The target is an M48 peptidase domain-containing protein from the Terrabacteria group, and the sequence used may represent only one domain of it. The site is a largely helical, highly charged stretch with a valine and a tyrosine near its middle, together with neighbouring loops.

The target sequence is: MKNFLYLIVQCTWGILQSLLGLINFLLHIRDRHYFYHGAVITEWNDKSSVSLGMFVFVTKEPYFYDKLKVEYTKDELLKRLLVHEYGHTLQSLILGPLYLIVIGIPSTLWGFLPNLHKKRKDEQISYFSFFTEGWANRLGEKVTGEKSMGNLVID

The binder is an antibody Fv, which starts as: VH: QVQLVQSGAEVKKPGASVKVSCKASGYTFTKHHINWVRQAPRQGLEWMGMISVREGITRYAQKFKDRVTMTRDTSTSTVYMELSSLRSEDTAVYYCARSDRKGSLNLGFVYWGQGTLVTVSS VL: DIVMTQTPLSLSVTPGQPASISCRSSESLLDSNGNNNLYWYLHKPGQPPQLLIYLASNRASGVPDRFSGSGSGTDFTLKISRVEAEDVGVYYCMQLLTIIQTFGGGTKVEIK

A model of the two together, with the target as the first chain:
């Protein structure tokens, strides 16, 4: 019942980002796929992760693993990253068409602008302290009951 | 000035517990992890475990897993190591040490506490 | 757990002469970024341990240039080009590759 409602809302209210997600899912159809709380998860070969509507693309080899390997196993970090990315799908449910503007653009700028990346690296600021990422953590934890990325420093 | 100041020497009987403190100063406490290393008489250095101060996550060496508990108090910038069910072979000097990084590179344990002698005698 | 084996167990050196200490790990310490997660410490009596070398070959701040580290994978060496009286103590290698971190057994360096 909850997964059916999740699907309906993602395919109507969240249709824009879910269509982008579907296209990317089909481009990676040969990768491993499974369901997680209604979302479709693809374990792709990229070292980064992204969420588009009901579709989540998670790394098998996070680019930040070597920084955190003394404190965390790879499996622990992958599970926490999945919860974080699932949180972005919940933002998609809430914001619908506004997701790409309110979350997508600010999160992309936070992640990829060279001066912001340099600042996070130099000052050891958590990527997840930014409102788009922190909110994804909180939503993912609330709905799944599982631990997300917290304020881990990945840069 | 980064400093790690440990609590004073302790004498304990077998079967008791000991709790050693490590007060940190001169840096942002939550940005670094604290490790515990001990040395028994005529023995080498032995890593006991670590605590991720930010999240309170602990990792323990297998030898101590059932007997050690590491905690932190962010309001006092202090880490604690508690070792229970003490035996005579637990007589050692116990050190806290800060994990250091330069960007993503692990620099190892650069700053150490002064050490705390724990003597277990029957 | 990764086992770290040091040789020799002890070393008596005439002042001004070179010294060499070997460390072997049971598993490769090379990570996916090409770094060897091997560290060298000196423990002098009455003092906390002191970091000498990080990531196999890099001298820590304040460490004299007579100390050098080399090696990769499973075999590592610490060299002291000219041993001085202040270098007396027990030298340890340590791996920080995995969550469970381990020291070598130690090499005692004494002056002859």
């Amino acid at each position: 019942m909850k997964n059916f409602l999740y699907l309906i809302v993602q395919c109507t209210w969240g249709i824009l980002q879910s269509l982008l997600g579907l296209i990317n899912f089909l481009l990676h159809i040969r990768d491993r796929h499974y369901f997680y709380h209604g979302a479709v998860i693809t374990e792709w070969n990229d070292k980064s992760s992204v969420s588009l509507g009901m579709f989540v693309f998670v790394t098998k080899e996070p680019y930040f693993y070597d920084k955190l390997k003394v404190e965390y196993t790879k499996d622990e970090l992958l599970k926490r990253l999945l919860v974080h990315e699932y949180g972005h799908t919940l933002q998609s449910l809430i914001l619908g068409p506004l997701y790409l503007i309110v979350i997508g653009i600010p999160s992309t700028l936070w992640g990829f602008l060279p001066n912001l990346h340099k600042k996070r690296k130099d000052e050891q600021i958590s990527y997840f302290s930014f409102f788009t990422e922190g909110w994804a953590n909180r939503l993912g934890e609330k709905v799944t009951g599982e631990k997300s990325m917290g304020n881990l420093v990945i840069d | 000035q980064v400093q790690l100041v440990q609590s004073g020497a302790e004498v304990k009987k077998p079967g008791a517990s000991v709790k050693v403190s490590c007060k940190a100063s001169g840096y942002t406490f939550t940005k670094h992890h604290i490790n515990w290393v001990r040395q028994a008489p005529r023995q080498g250095l032995e890593w006991m475990g670590m605590i991720s101060v930010r999240e309170g996550i602990t990792r323990y060496a297998q030898k101590f897993k059932d007997r050690v508990t590491m905690t932190r108090d962010t309001s006092t910038s202090t880490v604690y190591m508690e070792l229970s069910s003490l035996r005579s072979e637990d007589t050692a000097v116990y050190y806290c040490a800060r994990s250091d990084r330069k960007g993503s590179l692990n620099l190892g344990f650069v700053y150490w506490g002064q050490g705390t002698l724990v003597t277990v005698s029957s | 757990d990764i086992v770290m084996t040091q040789t020799p167990l002890s070393l008596s050196v005439t002042p001004g002469q070179p010294a060499s200490i070997s460390c072997r790990s049971s598993e490769s310490l090379l990570d996916s970024n090409g770094n060897n997660n091997l560290y060298w410490y000196l423990h002098k009596p009455g003092q906390p341990p002191q970091l000498l070398i990080y990531l196999a070959s890099n001298r820590a701040s304040g460490v004299p240039d007579r100390f050098s580290g080399s090696g990769s994978g499973t075999d590592f060496t610490l060299k002291i080009s000219r041993v001085e009286a202040e270098d007396v103590g027990v030298y340890y290698c340590m791996q920080l590759l995995t969550i469970i971190q381990t020291f070598g057994g130690g090499t005692k360096v004494e002056i002859k």

Every structure and binding effect described here is computed, a plausible estimate rather than a measurement. Numbering is sequential along each chain, and binder residues are marked heavy or light. Each step alters the template, meaning the best design so far.

In the first step, heavy R101->W + light N33->K replaces an arginine that hydrogen-bonds to the backbone of target K67, close to its like charge, and an asparagine bonded to target D66. The prediction: essentially no change in binding, so the template stays. The tryptophan rests against K67, the lysine only grazes target Y63 and D66, and heavy S52 gains a bond to target E71. Gains and losses may cancel.

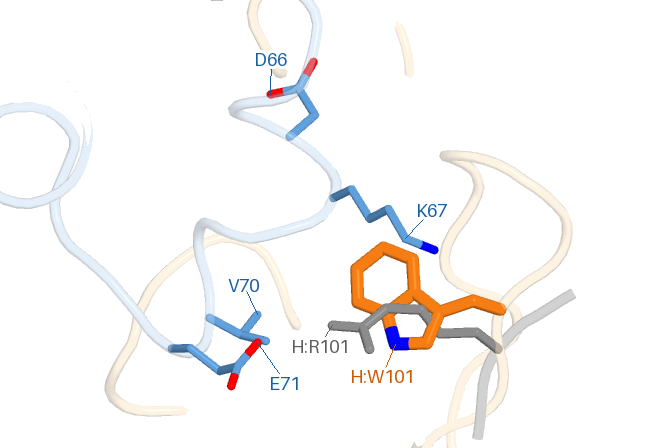
Heavy R101->W near target D66, K67, V70 and E71, with the old side chain gray, the new one orange and target residues blue. The close-ups each come from a single predicted structure, whose polar contacts are dashed; the discussion ignores those that don't recur across predictions.

Heavy M50->Q + heavy E55->Q alters a methionine lying against target E71 and a glutamate that bonds to target Y72 and pairs with R80. This yields a binder predicted to grip less firmly than the template. The variant cannot be placed with confidence, so loss of the salt bridge is only a possible cause.

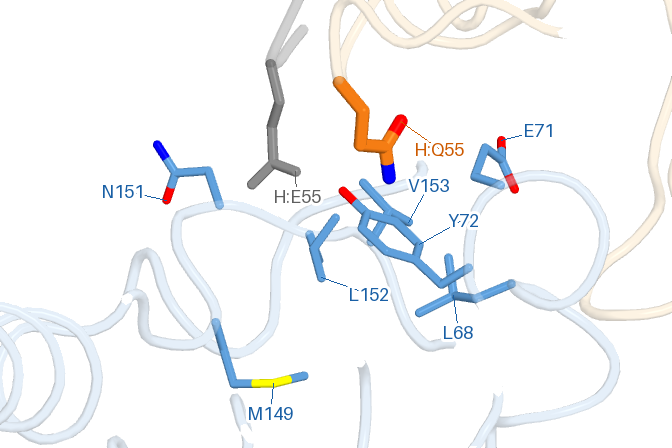
Heavy E55->Q, with target residues including E71, Y72 and N151.

Heavy S52->I + heavy S99->Q replaces a CDR-H2 serine that brushes target Y72 and a CDR-H3 serine with no consistent partner. The variant's predicted affinity comes out far ahead, and it becomes the template. The isoleucine sits against target E71 and Y72, while heavy M50 and I57 give up their packing there; the glutamine scarcely reaches V70 and E71. A branched hydrophobe plausibly covers the tyrosine ring better than serine can, although neither substitution is tested alone.

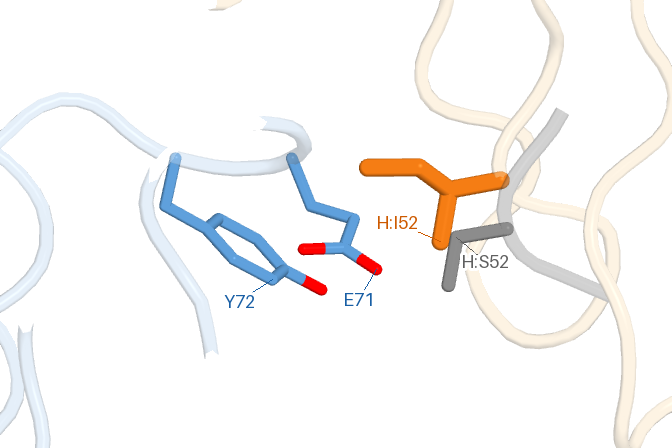
Heavy S52->I beside target E71 and Y72.

Light N37->D + light I99->V changes an asparagine at the edge of target K69 and an isoleucine lying along target V70, E71, Y72 and T73. According to the structural model, the pair leaves binding about the same, and the template stands. The aspartate forms a salt bridge with K69, and the valine keeps the packing while adding a main-chain bond to K69. These contacts do not explain the lack of gain.

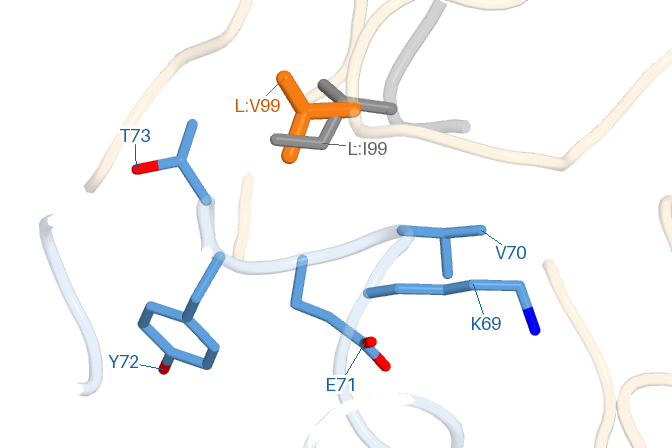
Light I99->V along target K69 to T73.

Heavy R101->F removes an arginine that, in this template, lies against target K67, bonds to its backbone and forms a salt bridge with E71. In terms of predicted binding, it is a large setback. The ring makes only glancing contact with either residue, and probably fails because it replaces neither the polar bonds nor the packing.

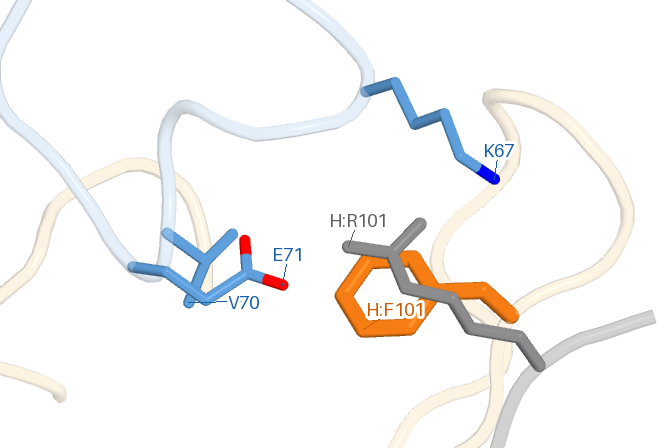
Heavy R101->F near target K67, V70 and E71.

Light S32->T + light L96->I alters a serine bonded to target D66 through both backbone and side chain, and a leucine that just reaches target V70. The prediction: a better binder, which becomes the template. The threonine keeps a bond to D66, though not the backbone one, and the isoleucine takes over packing against V70 from light I99. Heavy M50 again meets target E71. A closer fit around the nonpolar valine is a likely contributor, but the two effects cannot be separated.

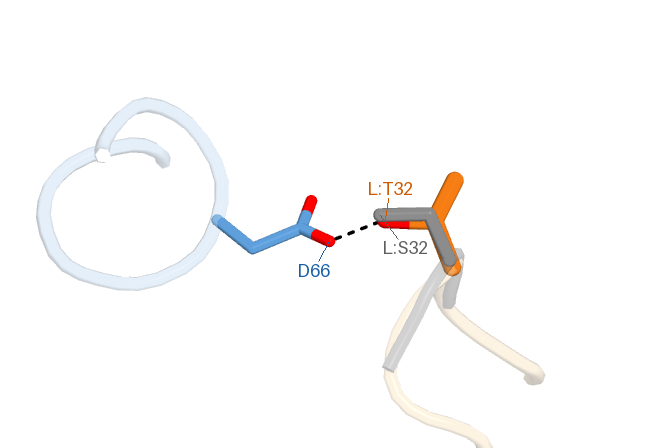
Light S32->T beside target D66.

Heavy H33->T shortens a CDR-H1 residue that both hydrogen-bonds to target E71 and presses against it. The resulting binder is expected to grip more firmly and is carried forward. Threonine preserves the bond with less bulk, and neither it nor heavy M50 now packs against E71. Heavy K31 gains a bond to the backbone of target E123, while heavy R101 and S104 settle against target K67. The smaller side chain may let the surrounding loops seat more closely.

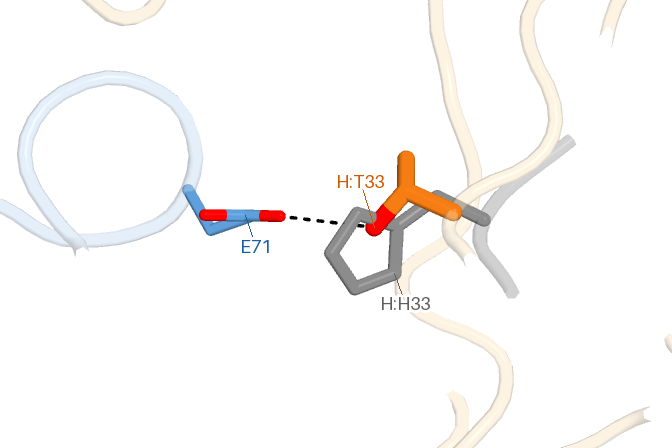
Heavy H33->T beside target E71.

Heavy R54->L + heavy R101->Y removes two arginines, the first skimming target N151 and V153, the second engaging K67. The computed affinity comes out about even, leaving the template in place. The leucine meets target L152, the tyrosine bonds to E71, and heavy E55 pairs with target K147, while heavy S104 leaves K67. The hydroxyl may supply a polar contact that phenylalanine cannot, or the leucine may offset a loss.

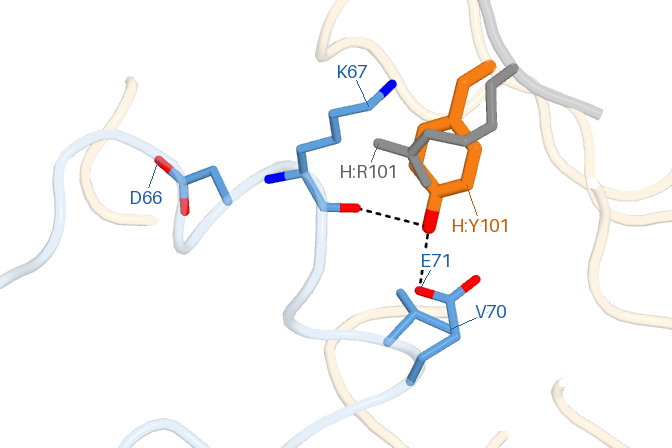
Heavy R101->Y near target D66, K67, V70 and E71.

Light I99->Y enlarges the CDR-L3 residue that spans target E71, Y72 and T73. According to the structural model, it decreases binding. The tyrosine retains E71 and T73 and adds a main-chain bond to target V70, but no longer packs against Y72. The ring presumably fits this surface less well than a compact aliphatic group.

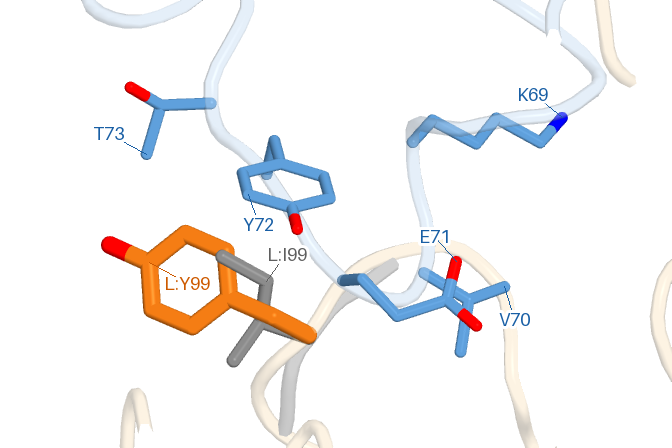
Light I99->Y along target K69 to T73.

Heavy I57->Y + light L97->E changes two marginal contacts, the first with target Y72, R80 and K147, the second with K69 and V70. For predicted binding, this is a step backward from the template. The tyrosine lies against Y72 and the glutamate pairs with K69, but light D31 loses its packing on K69, as does heavy S104 on target K67. The new contacts seem to come at the expense of established ones.

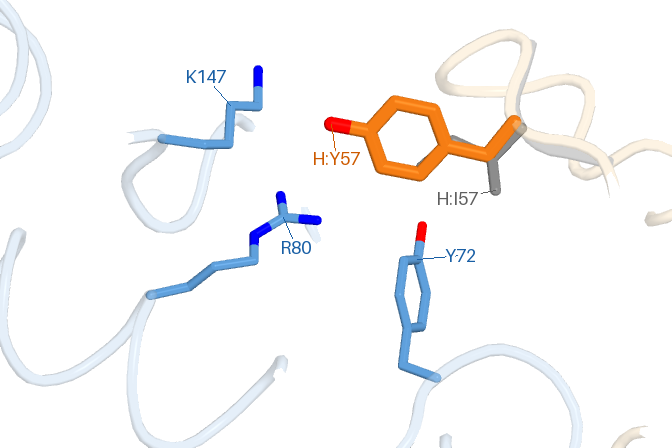
Heavy I57->Y near target Y72, R80 and K147.

Heavy R54->E + light L97->R reverses a charge on the fringe of target N151 and V153 and replaces the leucine beside target K69 and V70. The prediction: a worse binder. The glutamate hardly reaches N151, and the arginine brings positive charge close to K69. Repulsion there, with the loss of light D31 packing and the heavy K31 bond, may outweigh new polar contacts to target K147 and E71.

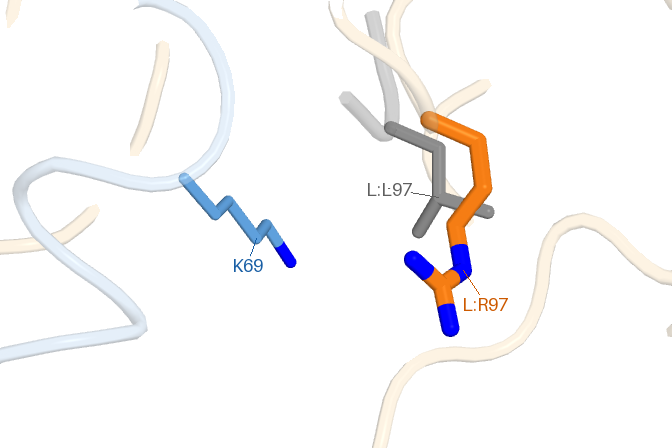
Light L97->R beside target K69.

Heavy R101->K exchanges the arginine on target K67 for another long, basic residue. The modelled binder grips about as firmly as the template, which is retained. Lysine keeps the bond to the K67 backbone and forms a salt bridge with target E71, to which heavy Q99 also bonds. The guanidinium group itself therefore appears dispensable.

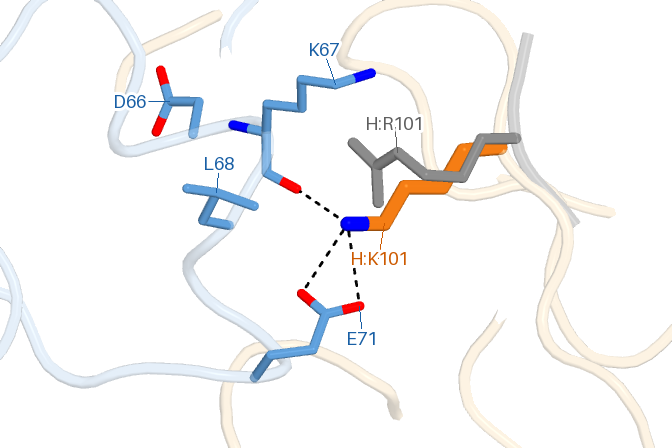
Heavy R101->K near target D66, K67, L68 and E71.

Heavy I52->K + light I96->W replaces the isoleucine covering target E71 and Y72 and the one covering V70. Predicted affinity comes out far behind the template. The lysine pairs with E71 but leaves Y72 to heavy I57, and the tryptophan still meets V70. Heavy K31 loses its bond to target E123, and heavy R101 its packing on K67. Burying a charge or accommodating a large ring could shift the interface, at a cost the salt bridge does not repay.

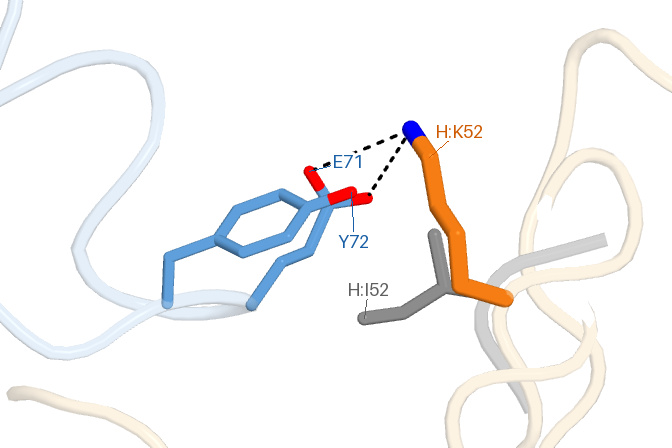
Heavy I52->K beside target E71 and Y72.

Heavy I52->M + heavy R59->G alters the same heavy-chain isoleucine and an arginine that bonds to the backbone of target E71 and pairs with E76. In the model, the pair greatly decreases binding. No reliable pose emerges, so the new contacts are unknown. Glycine cannot reproduce either of the arginine's interactions, which is a plausible cause, although the methionine may contribute.

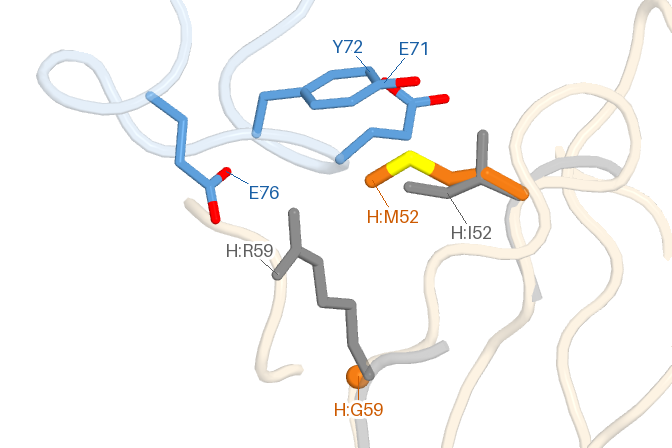
Heavy I52->M + heavy R59->G laid onto the template's pose, with target E71, Y72 and E76.

Heavy R101->F + light I99->P changes the arginine on target K67 and the isoleucine across target E71, Y72 and T73. In terms of predicted binding, this is a loss. Phenylalanine again only brushes K67, while proline lies against V70 and Y72, giving up E71 and T73. The earlier result for phenylalanine alone suggests that it bears some of the cost.

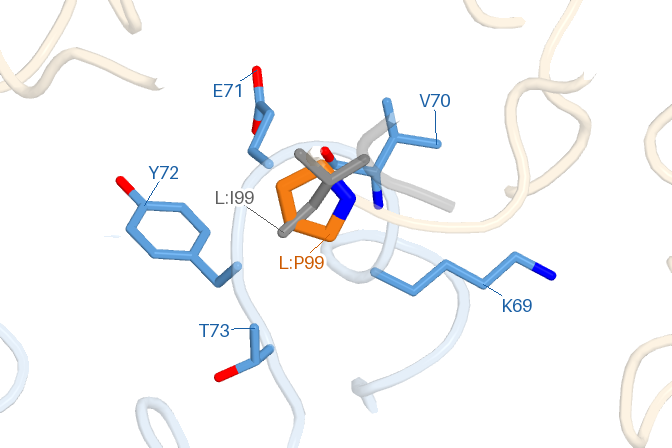
Light I99->P along target K69 to T73.

Heavy R54->Y + light I99->V replaces the arginine loosely adjoining target N151 and V153 and trims the isoleucine on E71, Y72 and T73. The prediction: a weaker binder. The tyrosine rests on N151 and bonds to its backbone, but the valine misses T73 and heavy S104 leaves target K67. Valine keeps T73 in the earlier variant that tolerates it, so that contact may matter, though the template and accompanying substitution also differ.

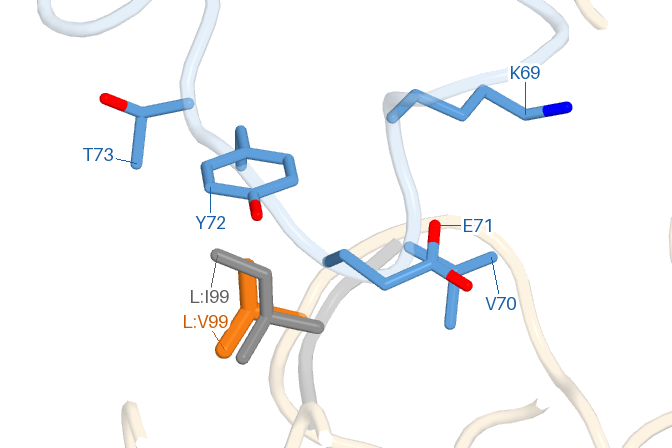
Light I99->V with target K69, V70, E71, Y72 and T73.

Light I99->P, now alone, replaces the same isoleucine on target E71, Y72 and T73. Its computed affinity comes out behind the template. Proline again covers only V70 and Y72, and heavy R101 and S104 both lose their packing against target K67. Its short, constrained ring probably cannot span the surface that isoleucine does.

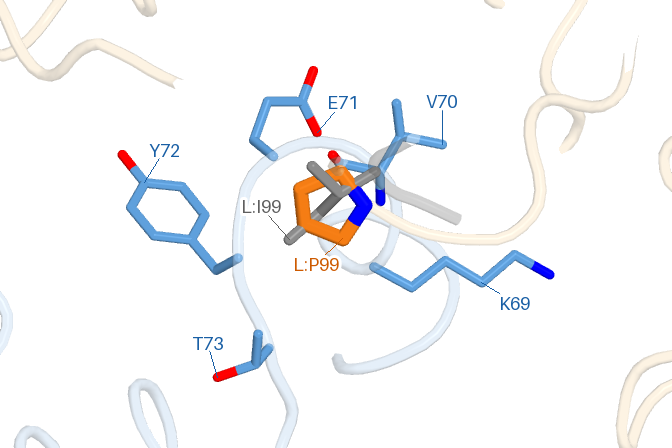
Light I99->P with target K69, V70, E71, Y72 and T73.

The best design overall carries heavy H33->T + heavy S52->I + heavy S99->Q + light S32->T + light L96->I. It is predicted to bind far better than the start, and its interface is modelled with confidence.

Its sequence is: VH: QVQLVQSGAEVKKPGASVKVSCKASGYTFTKHTINWVRQAPRQGLEWMGMIIVREGITRYAQKFKDRVTMTRDTSTSTVYMELSSLRSEDTAVYYCARQDRKGSLNLGFVYWGQGTLVTVSS VL: DIVMTQTPLSLSVTPGQPASISCRSSESLLDTNGNNNLYWYLHKPGQPPQLLIYLASNRASGVPDRFSGSGSGTDFTLKISRVEAEDVGVYYCMQILTIIQTFGGGTKVEIK

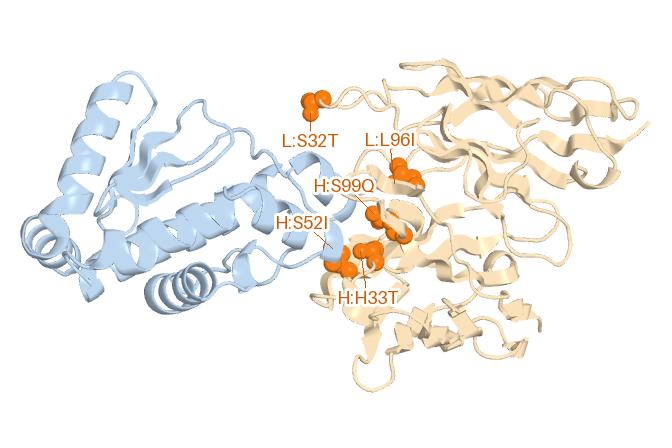
The final complex, with the target pale blue, the binder pale orange and side chains that differ from the start as orange spheres.

The predictions favor compact, branched hydrophobes over the centre of the site: heavy I52 on target E71 and Y72, light I96 on target V70, and light I99 across target E71 to T73. They also favor a small hydrogen-bonding residue, heavy T33, facing E71. Around this core, the best design keeps complementary charges, with heavy E55 opposite target R80, heavy R59 opposite target E76 and light D31 opposite target K69, while light T32 and N33 bond to target D66. At heavy position 101, beside target K67, arginine and lysine serve about equally; tyrosine and tryptophan hold level too, but are tested only alongside other substitutions.

The predictions disfavor phenylalanine at heavy 101 and proline or tyrosine at light 99. Paired substitutions also argue, less directly, against removing the outer salt bridges, placing a charge at light 97, or forcing charge or bulk into the hydrophobic centre. On this target, an added salt bridge or hydrogen bond is not expected to help if it disturbs the packing already in place.